Editing a nanobody against a bacterial carrier domain-containing protein

The target is a carrier domain-containing protein from bacteria, or possibly one domain of it: MNRTTIVEQLKNYIAQDVLLGKDSGLDEMTPLLAWGLINSLEMVKLLRFIRQRFSVDISTDKLSADSFTDIASIANLILEQMPTQS

The binder starts as this nanobody: DVQLVESGGGLVQPGGSLRLSCAASGFTFSIPAMGWFRQAPGKEREFIGAIMVDFGLIYYAVSEKGRFTISRDNSKNTLYLQMNSLRPEDTAVYYCAANRDGSLRVEAGYYDYWGQGTLVTVSS

Folding the sequences together gives this model.
């Protein structure tokens, strides 16, 4: 799975499940934390989605504002954690 | 019965350091998010940074990156603000705040609980 696909799937998830379909203006650089789009409950659900969709369990030491500031940063973290098997 | 009490304010010389504390009490469950704001005379409250408590995730205002550090002692239910390289422009009343939904919003109106504030004066 490539970075572009991960970004698209994160965008679709956030648009549908976090913003409830009100996503005009959402892009991969939208500040998710600073604009309050991801709160504690949404963080639990997002991490569950990432585990279910990408088979990635993000460790607590990787949970940083830099890694979760936007969709692009989350996608890069997922790529970093993904298995490299063929 | 929910209280946030700030302490550690005072007079400090330019270039100095100060550590503020915020003791939280009266919470019967995990505090979802806590943060620091400040208010200089004649200005609106300004966001400094906040922590999403269950995840240890800390977000800082861009202007304060590198000089201020937020940390939390979960065993004491206490939030800290370490301020280094202080300048006269940092003179303000510093407030601790918390919200119930765990968002790291920069807008003060999204925070449900506030302390009374502690004054920090940076002057020769």
């Amino acid at each position: 799975m490539n970075r572009t696909t991960i970004v698209e799937q994160l965008k679709n998830y956030i648009a549908q499940d976090v913003l409830l379909g009100k996503d005009s203006g959402l892009d991969e650089m939208t500040p998710l934390l600073a604009w309050g789009l991801i709160n504690s409950l949404e963080m639990v659900k997002l991490l569950r989605f990432i585990r279910q969709r990408f088979s990635v369990d993000i460790s607590t030491d990787k949970l940083s504002a830099d890694s979760f500031t936007d969709i692009a940063s989350i996608a890069n973290l997922i790529l970093e954690q993904m298995p490299t098997q063929s | 019965d929910v209280q946030l009490v700030e302490s550690g304010g005072g007079l400090v010389q330019p270039g100095g350091s100060l550590r503020l504390s915020c003791a939280a009490s009266g919470f019967t469950f995990s505090i979802p998010a806590m943060g620091w704001f400040r208010q200089a005379p004649g200005k609106e409250r300004e966001f400094i940074g906040a922590i999403m408590v269950d995840f240890g995730l800390i977000y800082y205002a861009v202007s304060e990156k590198g000089r201020f550090t937020i940390s939390r002692d979960n065993s004491k239910n206490t939030l800290y603000l370490q301020m280094n390289s202080l300048r006269p422009e940092d003179t303000a009343v510093y407030y601790c705040a918390a919200n119930r939904d765990g968002s790291l919003r920069v807008e003060a109106g999204y925070y449900d609980y506030w302390g009374q504030g502690t004054l920090v004066t940076v002057s020769s």

Every structure and change in binding described here is computed, not measured.

Round 1 tries Asp54Met in the binder's CDR2 loop, with residues numbered sequentially along each chain. If the binder takes on this edit, its engagement with the target is predicted to be enhanced. Asp54 has no steady contact with the target, whereas Met54 just reaches the target's Val44, on a helix. A flexible, nonpolar side chain plausibly suits that neighbor better than a charged one. The touch is light, however, and the binder's Phe55 packing and Gly102 hydrogen bonds with the target's Ser40 are lost, so the contacts explain the gain only in part. This variant becomes the parent, the best design so far, on which further edits are made and against which they are judged.

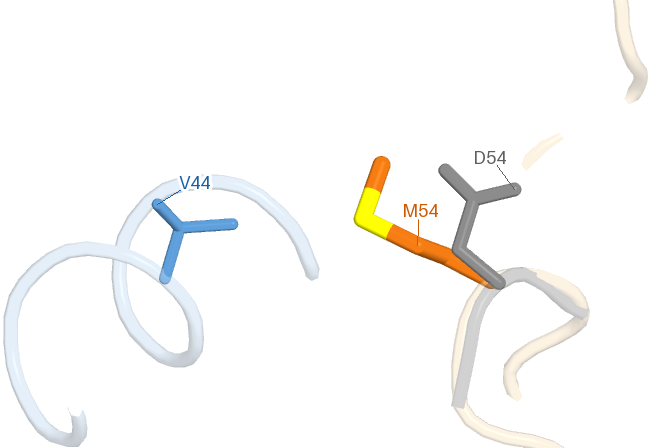
Asp54Met beside the target's Val44, with the old side chain in gray, the new one in orange and the target residue in blue. Each close-up shows one of several predicted models, with close polar atoms joined by dashes; the discussion ignores those that don't recur across predictions.

Round 2 tries Phe55Val, next along CDR2, which is predicted to be unfavorable for binding. In the parent, Phe55 lies against a hydrophobic patch formed by the target's Met43, Val44, Leu47 and Leu63. The variant cannot be placed on the target with confidence, so its contacts are unknown. Valine is also nonpolar, but is probably too short to cover the surface that the ring spans. Phe55 stays.

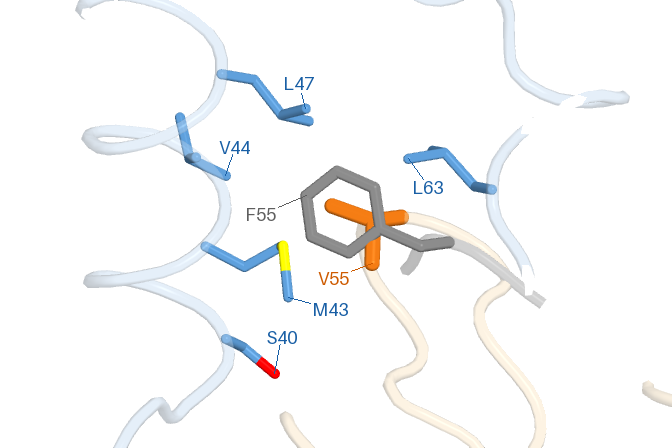
Phe55Val with the target's Ser40, Met43, Val44, Leu47 and Leu63.

Round 3 moves to the CDR3 loop with Val106Ala. This variant's modelled grip on the target is about as tight as before. Val106 rests against the target's Ala34, and their backbones share a hydrogen bond. Ala106 keeps no steady contact, and a salt bridge between the binder's framework residue Lys65 and the target's Asp66 also disappears. These losses cost little, which suggests that a contact can be visible without being essential. With no gain, the parent is unchanged.

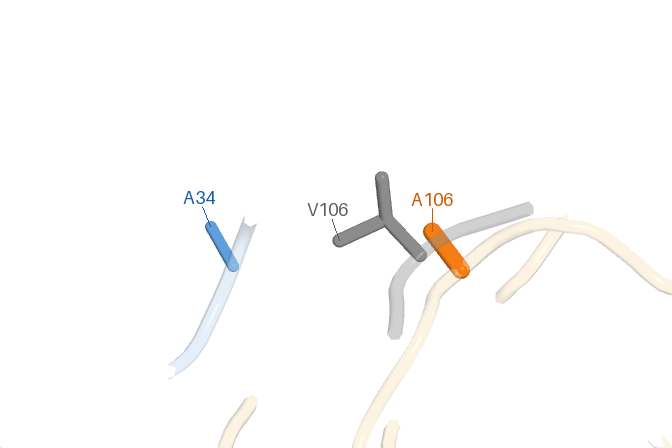
Val106Ala beside the target's Ala34.

Round 4 tests Gly102Thr in CDR3. With this edit, the binder's engagement with the target is expected to be impaired. Gly102 lightly brushes the target's Asn39 and Ser40, where a loop meets a helix. Glycine needs very little room and allows backbone shapes that a branched residue such as threonine resists. Either property could matter, but the variant yields no reliable model of the complex to check. The edit is dropped.

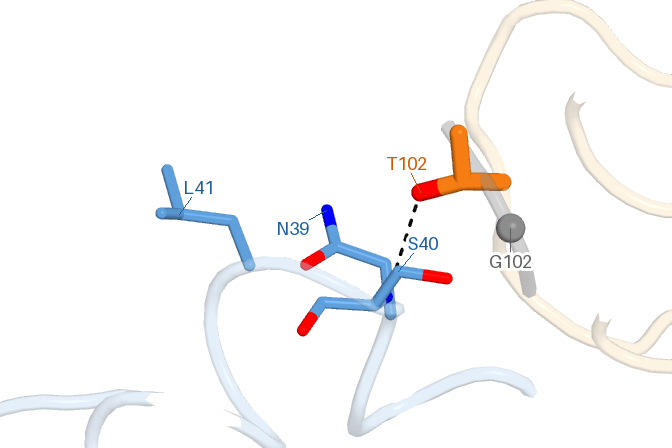
Gly102Thr with the target's Asn39, Ser40 and Leu41.

Round 5 tries Gly102His, which is computed to be unfavorable for binding. Again the binder's placement is too uncertain for new contacts to be read. Histidine differs from threonine in shape and chemistry, but both add bulk where the parent passes close to the target's Asn39 and Ser40, so a shortage of room is a reasonable guess. The parent keeps Gly102.

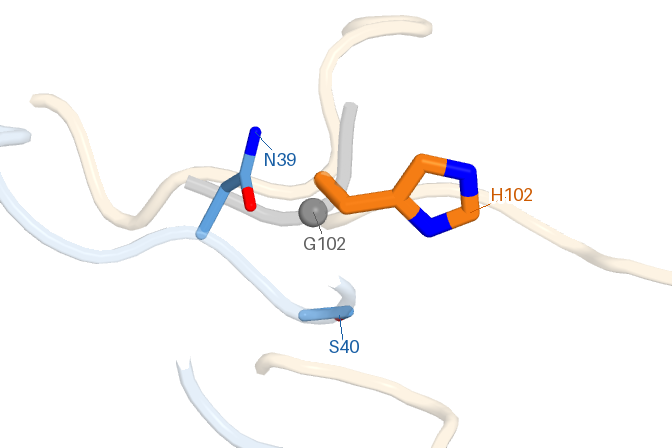
Gly102His with the target's Asn39 and Ser40.

Round 6 returns to CDR2 with Phe55Met. The variant's predicted grip is looser than the parent's. Met55 still meets the target's Met43 and Leu63, but no longer Val44 or Leu47. Elsewhere, the binder's Gly102 regains a backbone hydrogen bond with the target's Ser40, while the binder's Asp101 stops resting on the target's Asn39. The likeliest reading is that a slender chain covers less of the hydrophobic patch than a broad, rigid ring. The edit is not kept.

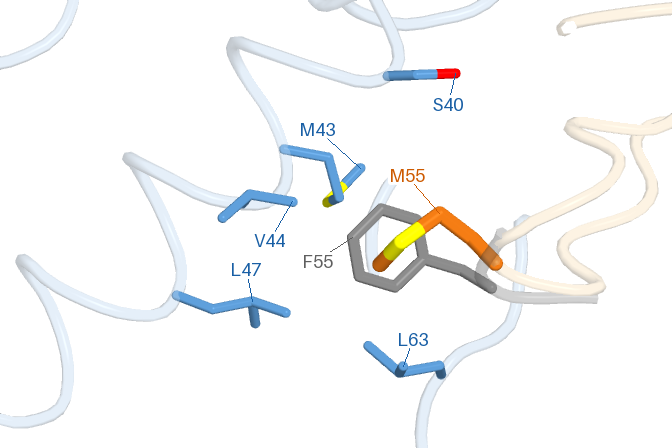
Phe55Met among the target's Ser40, Met43, Val44, Leu47 and Leu63.

Round 7 tests Leu104Arg in CDR3. If the binder takes it on, its engagement is predicted to be severely impaired. Leu104 only grazes the target's Leu33 and Ala34, and no dependable arrangement emerges for the arginine variant, so contacts alone do not account for so large a drop. A long, charged side chain may be hard to accommodate beside these nonpolar residues, or it may upset the shape of CDR3. Leu104 remains.

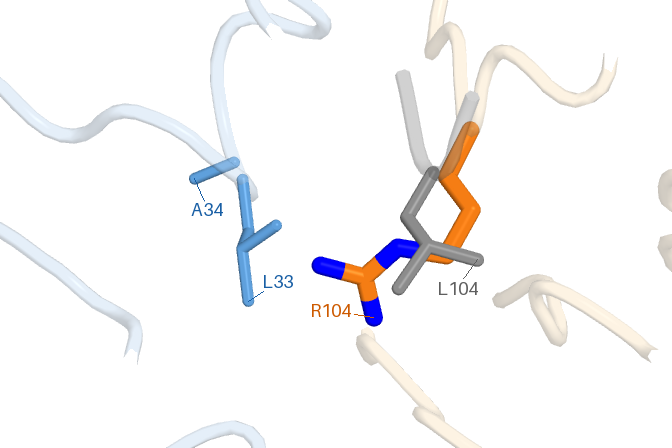
Leu104Arg near the target's Leu33 and Ala34.

Round 8 tries Phe55Glu, which is modelled as strongly unfavorable for binding. The ring that covers the target's Met43, Val44, Leu47 and Leu63 is gone, and the variant finds no convincing position on the target. Burying a carboxylate means stripping away its water, and a hydrophobic patch offers no polar partner in return. That may be why glutamate fares even worse here than valine or methionine. The parent stands.

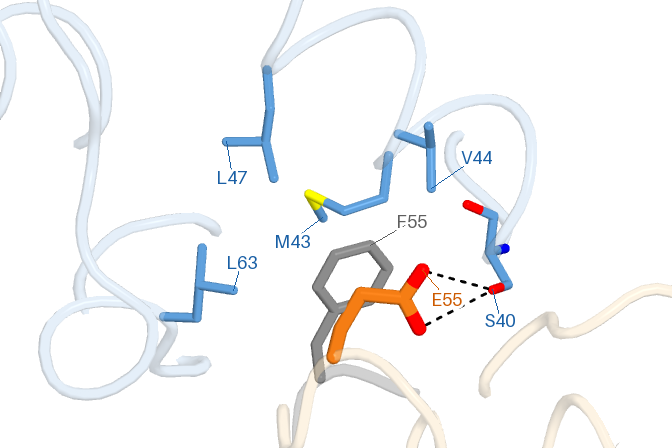
Phe55Glu with the target's Ser40, Met43, Val44, Leu47 and Leu63.

Round 9 makes Asp101Val in CDR3. The variant's computed grip is neither clearly tighter nor looser than before. Asp101 leans on the target's Asn39 and forms a backbone-to-backbone hydrogen bond with its Ser40, and Val101 keeps only that bond. The binder's Gly102 recovers its hydrogen bonds to the same serine, while its Ser103 loses contact with the target's Asn39 and its Lys65 loses the salt bridge. Position 101 may work mainly through its backbone, or the gains and losses may cancel. Asp101 is retained.

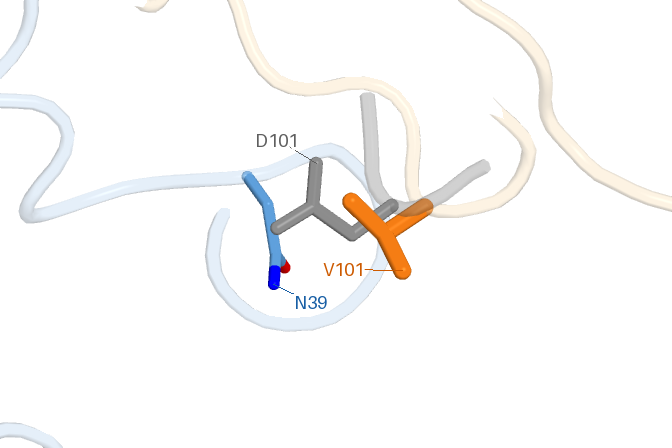
Asp101Val beside the target's Asn39.

Round 10 tests Tyr111Trp, further along CDR3. With this edit, engagement with the target is expected to be enhanced. Neither the tyrosine nor the tryptophan makes steady contact with the target, and the only change at the interface is that the binder's Met52 stops packing against the target's Met43. The contacts therefore do not explain the gain. The larger ring might support the loop from within the binder, but that is conjecture. The parent now carries Asp54Met + Tyr111Trp.

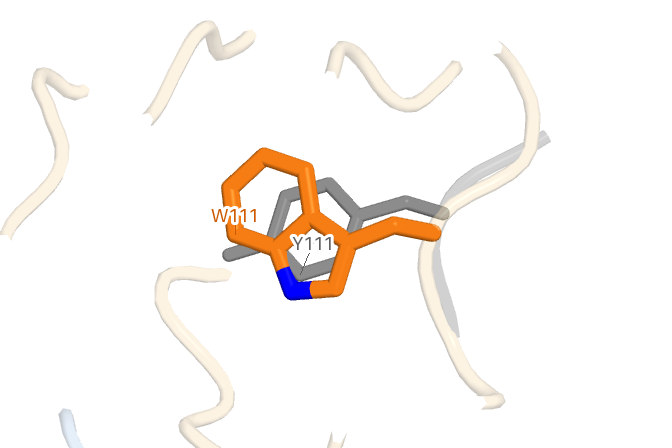
Tyr111Trp, with no target residue close enough to be drawn.

Round 11 tries Arg105Asn in CDR3, which is predicted to be favorable for binding. Both residues form a hydrogen bond to the backbone of the target's Trp35 and lie against its Trp35 and Gly36. What changes is the fit elsewhere: the binder's Phe55 again meets the target's Ser40, and the binder's Ser103 now reaches the target's Gly36. Asparagine appears to do the same job with a shorter, uncharged side chain, perhaps letting the binder settle closer. The edit joins Asp54Met + Tyr111Trp in the new parent.

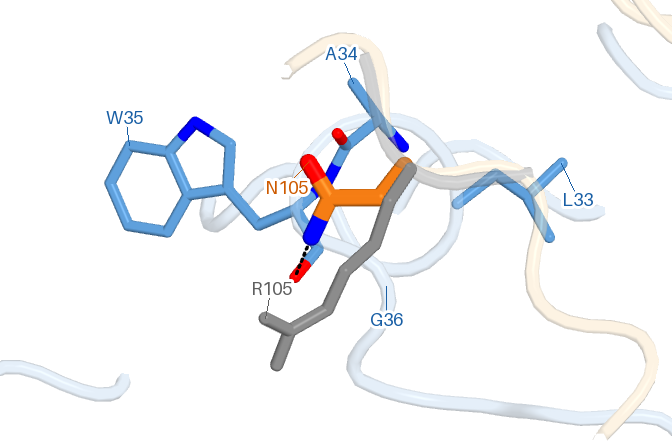
Arg105Asn with the target's Leu33, Ala34, Trp35 and Gly36.

Round 12 makes Ser103Gly in the same loop. This variant's modelled hold on the target is looser than before. Ser103 sits against the target's loop residues Gly36 and Asn39, whereas Gly103 manages only a faint touch on that asparagine. Removing the side chain takes away packing surface and may also leave CDR3 more mobile. Ser103 stays.

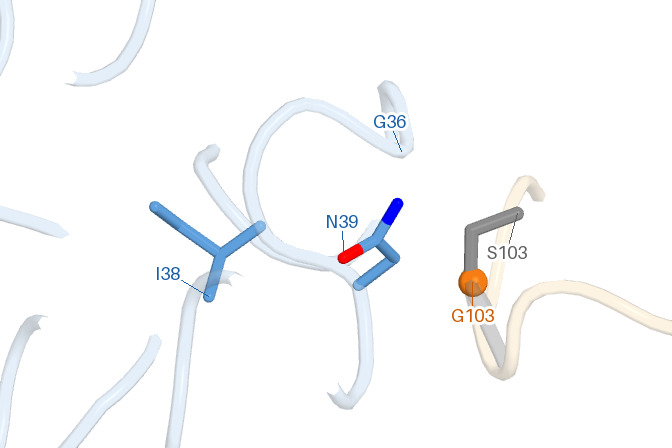
Ser103Gly with the target's Gly36, Ile38 and Asn39.

Round 13 tries Gly102Thr again, now on the updated parent. If the binder takes it on, its engagement is predicted to be greatly impaired. This time contacts can be read: Thr102 presses against the target's Asn39 and Ser40 and forms a hydrogen bond to the serine's backbone. Its neighbors in the binder lose out, as Asp101 gives up its backbone hydrogen bond with the target's Ser40 and Ser103 comes off the target's Asn39. The new contacts seem to displace a better arrangement of the loop. The edit is discarded.

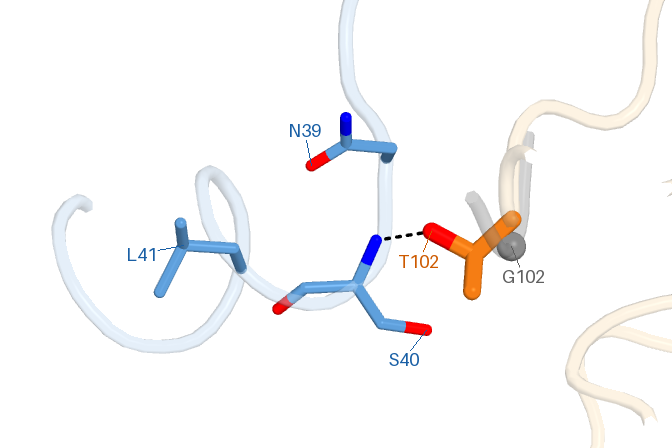
Gly102Thr on the updated parent, with the target's Asn39, Ser40 and Leu41.

Round 14 tests Leu104Val, which is computed to be roughly neutral for binding. Leucine's light touch on the target's Leu33 and Ala34 gives way to a backbone-to-backbone hydrogen bond with the target's Gly36. The binder's Met54 gains contact with the target's Ser40, while the binder's Ser103 loses contact with the target's Gly36. Set beside the arginine result, this suggests that the position accepts a smaller nonpolar residue far more readily than a long, charged one. The parent keeps Leu104.

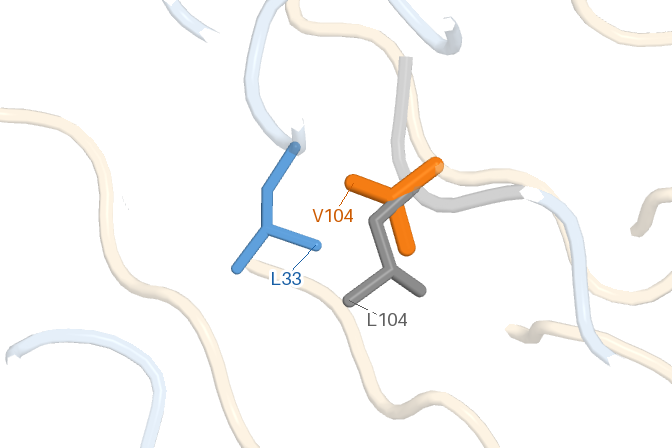
Leu104Val near the target's Leu33.

Round 15 makes Gly102Ala. The variant's predicted grip is far looser than the parent's. Ala102 rests on the target's Ser40, as the binder's Met54 now does too. The binder's Asp101 trades its backbone hydrogen bond with that serine for one to the target's Asn39, and both it and the binder's Ser103 stop packing against that asparagine. Even a methyl group appears to be enough to shift this stretch of CDR3. The edit is not carried forward.

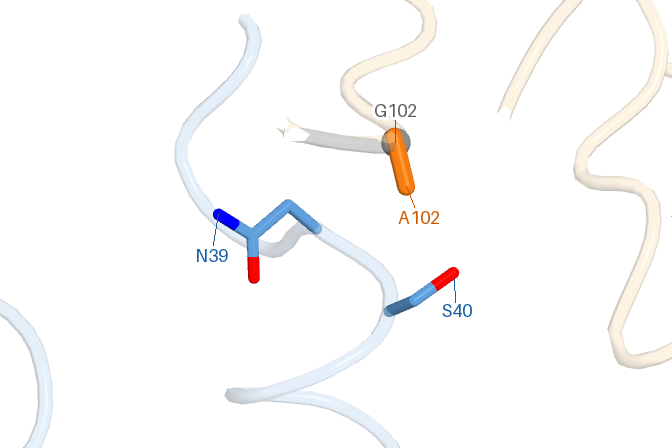
Gly102Ala with the target's Asn39 and Ser40.

Round 16 tries Gly102Lys. With this edit, engagement with the target is expected to be sharply impaired. Lys102 lies against the target's Ser40 and their backbones form a hydrogen bond, while the binder's Met54 also reaches that serine. As with alanine, the binder's Asp101 moves its backbone hydrogen bond from the target's Ser40 to Asn39 and loses its packing there. Small, branched, aromatic and charged replacements all fare worse than glycine, which points to a need for its small size or backbone freedom. Gly102 stays.

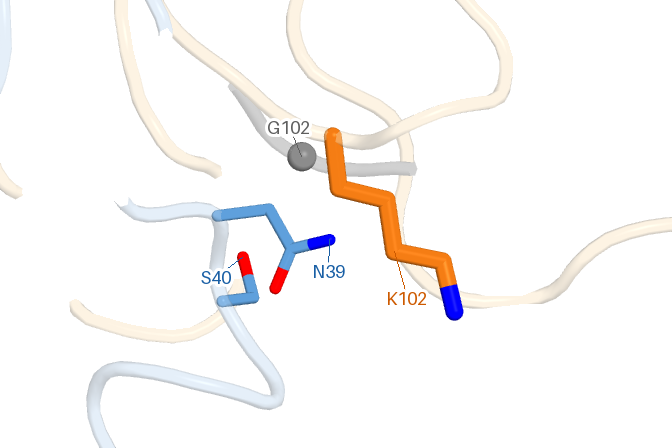
Gly102Lys with the target's Asn39 and Ser40.

The best design overall carries Asp54Met + Arg105Asn + Tyr111Trp. It is predicted to bind far better than the starting nanobody, with moderate confidence in the modelled interface. Its sequence is: DVQLVESGGGLVQPGGSLRLSCAASGFTFSIPAMGWFRQAPGKEREFIGAIMVMFGLIYYAVSEKGRFTISRDNSKNTLYLQMNSLRPEDTAVYYCAANRDGSLNVEAGYWDYWGQGTLVTVSS

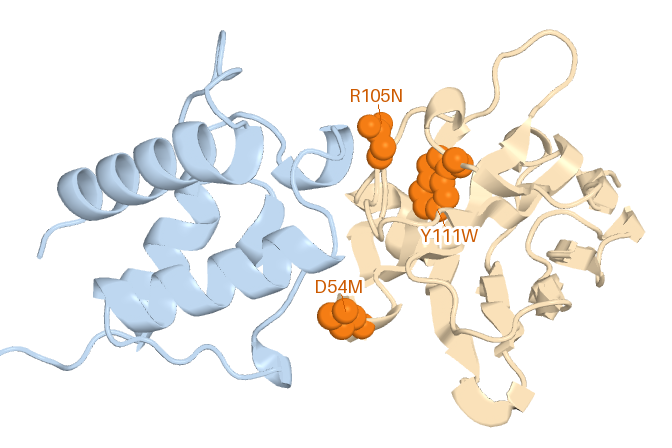
The whole final complex, with the target in pale blue, the binder in pale orange and the side chains of Asp54Met + Arg105Asn + Tyr111Trp as orange spheres.

Against this target, the predictions favor a binder whose CDR2 covers the hydrophobic surface. The binder's position 55 is best filled, among the residues tried, by phenylalanine, whose ring spans the target's Met43, Val44, Leu47 and Leu63. Next to it, at 54, methionine is preferred to aspartate. The binder's Met52, Leu57 and Tyr59 add packing around the target's Asn39 and Met43, Ser64 and Ala65, and Leu33, Ala34 and Ala65 respectively, though no edit tests their importance.

In CDR3, the predictions favor compact residues that follow the target closely from Ala34 to Ser40. For the binder, that means a backbone hydrogen bond at 101, glycine at 102, serine rather than glycine at 103, a nonpolar residue at 104 and asparagine at 105 to bond with the backbone of the target's Trp35. Valine at 101 and alanine at 106 are each tolerated, and tryptophan at 111 helps without steady contact. The changes to avoid are a smaller or charged side chain at 55, arginine at 104 and any side chain at 102, even one that makes new contacts of its own.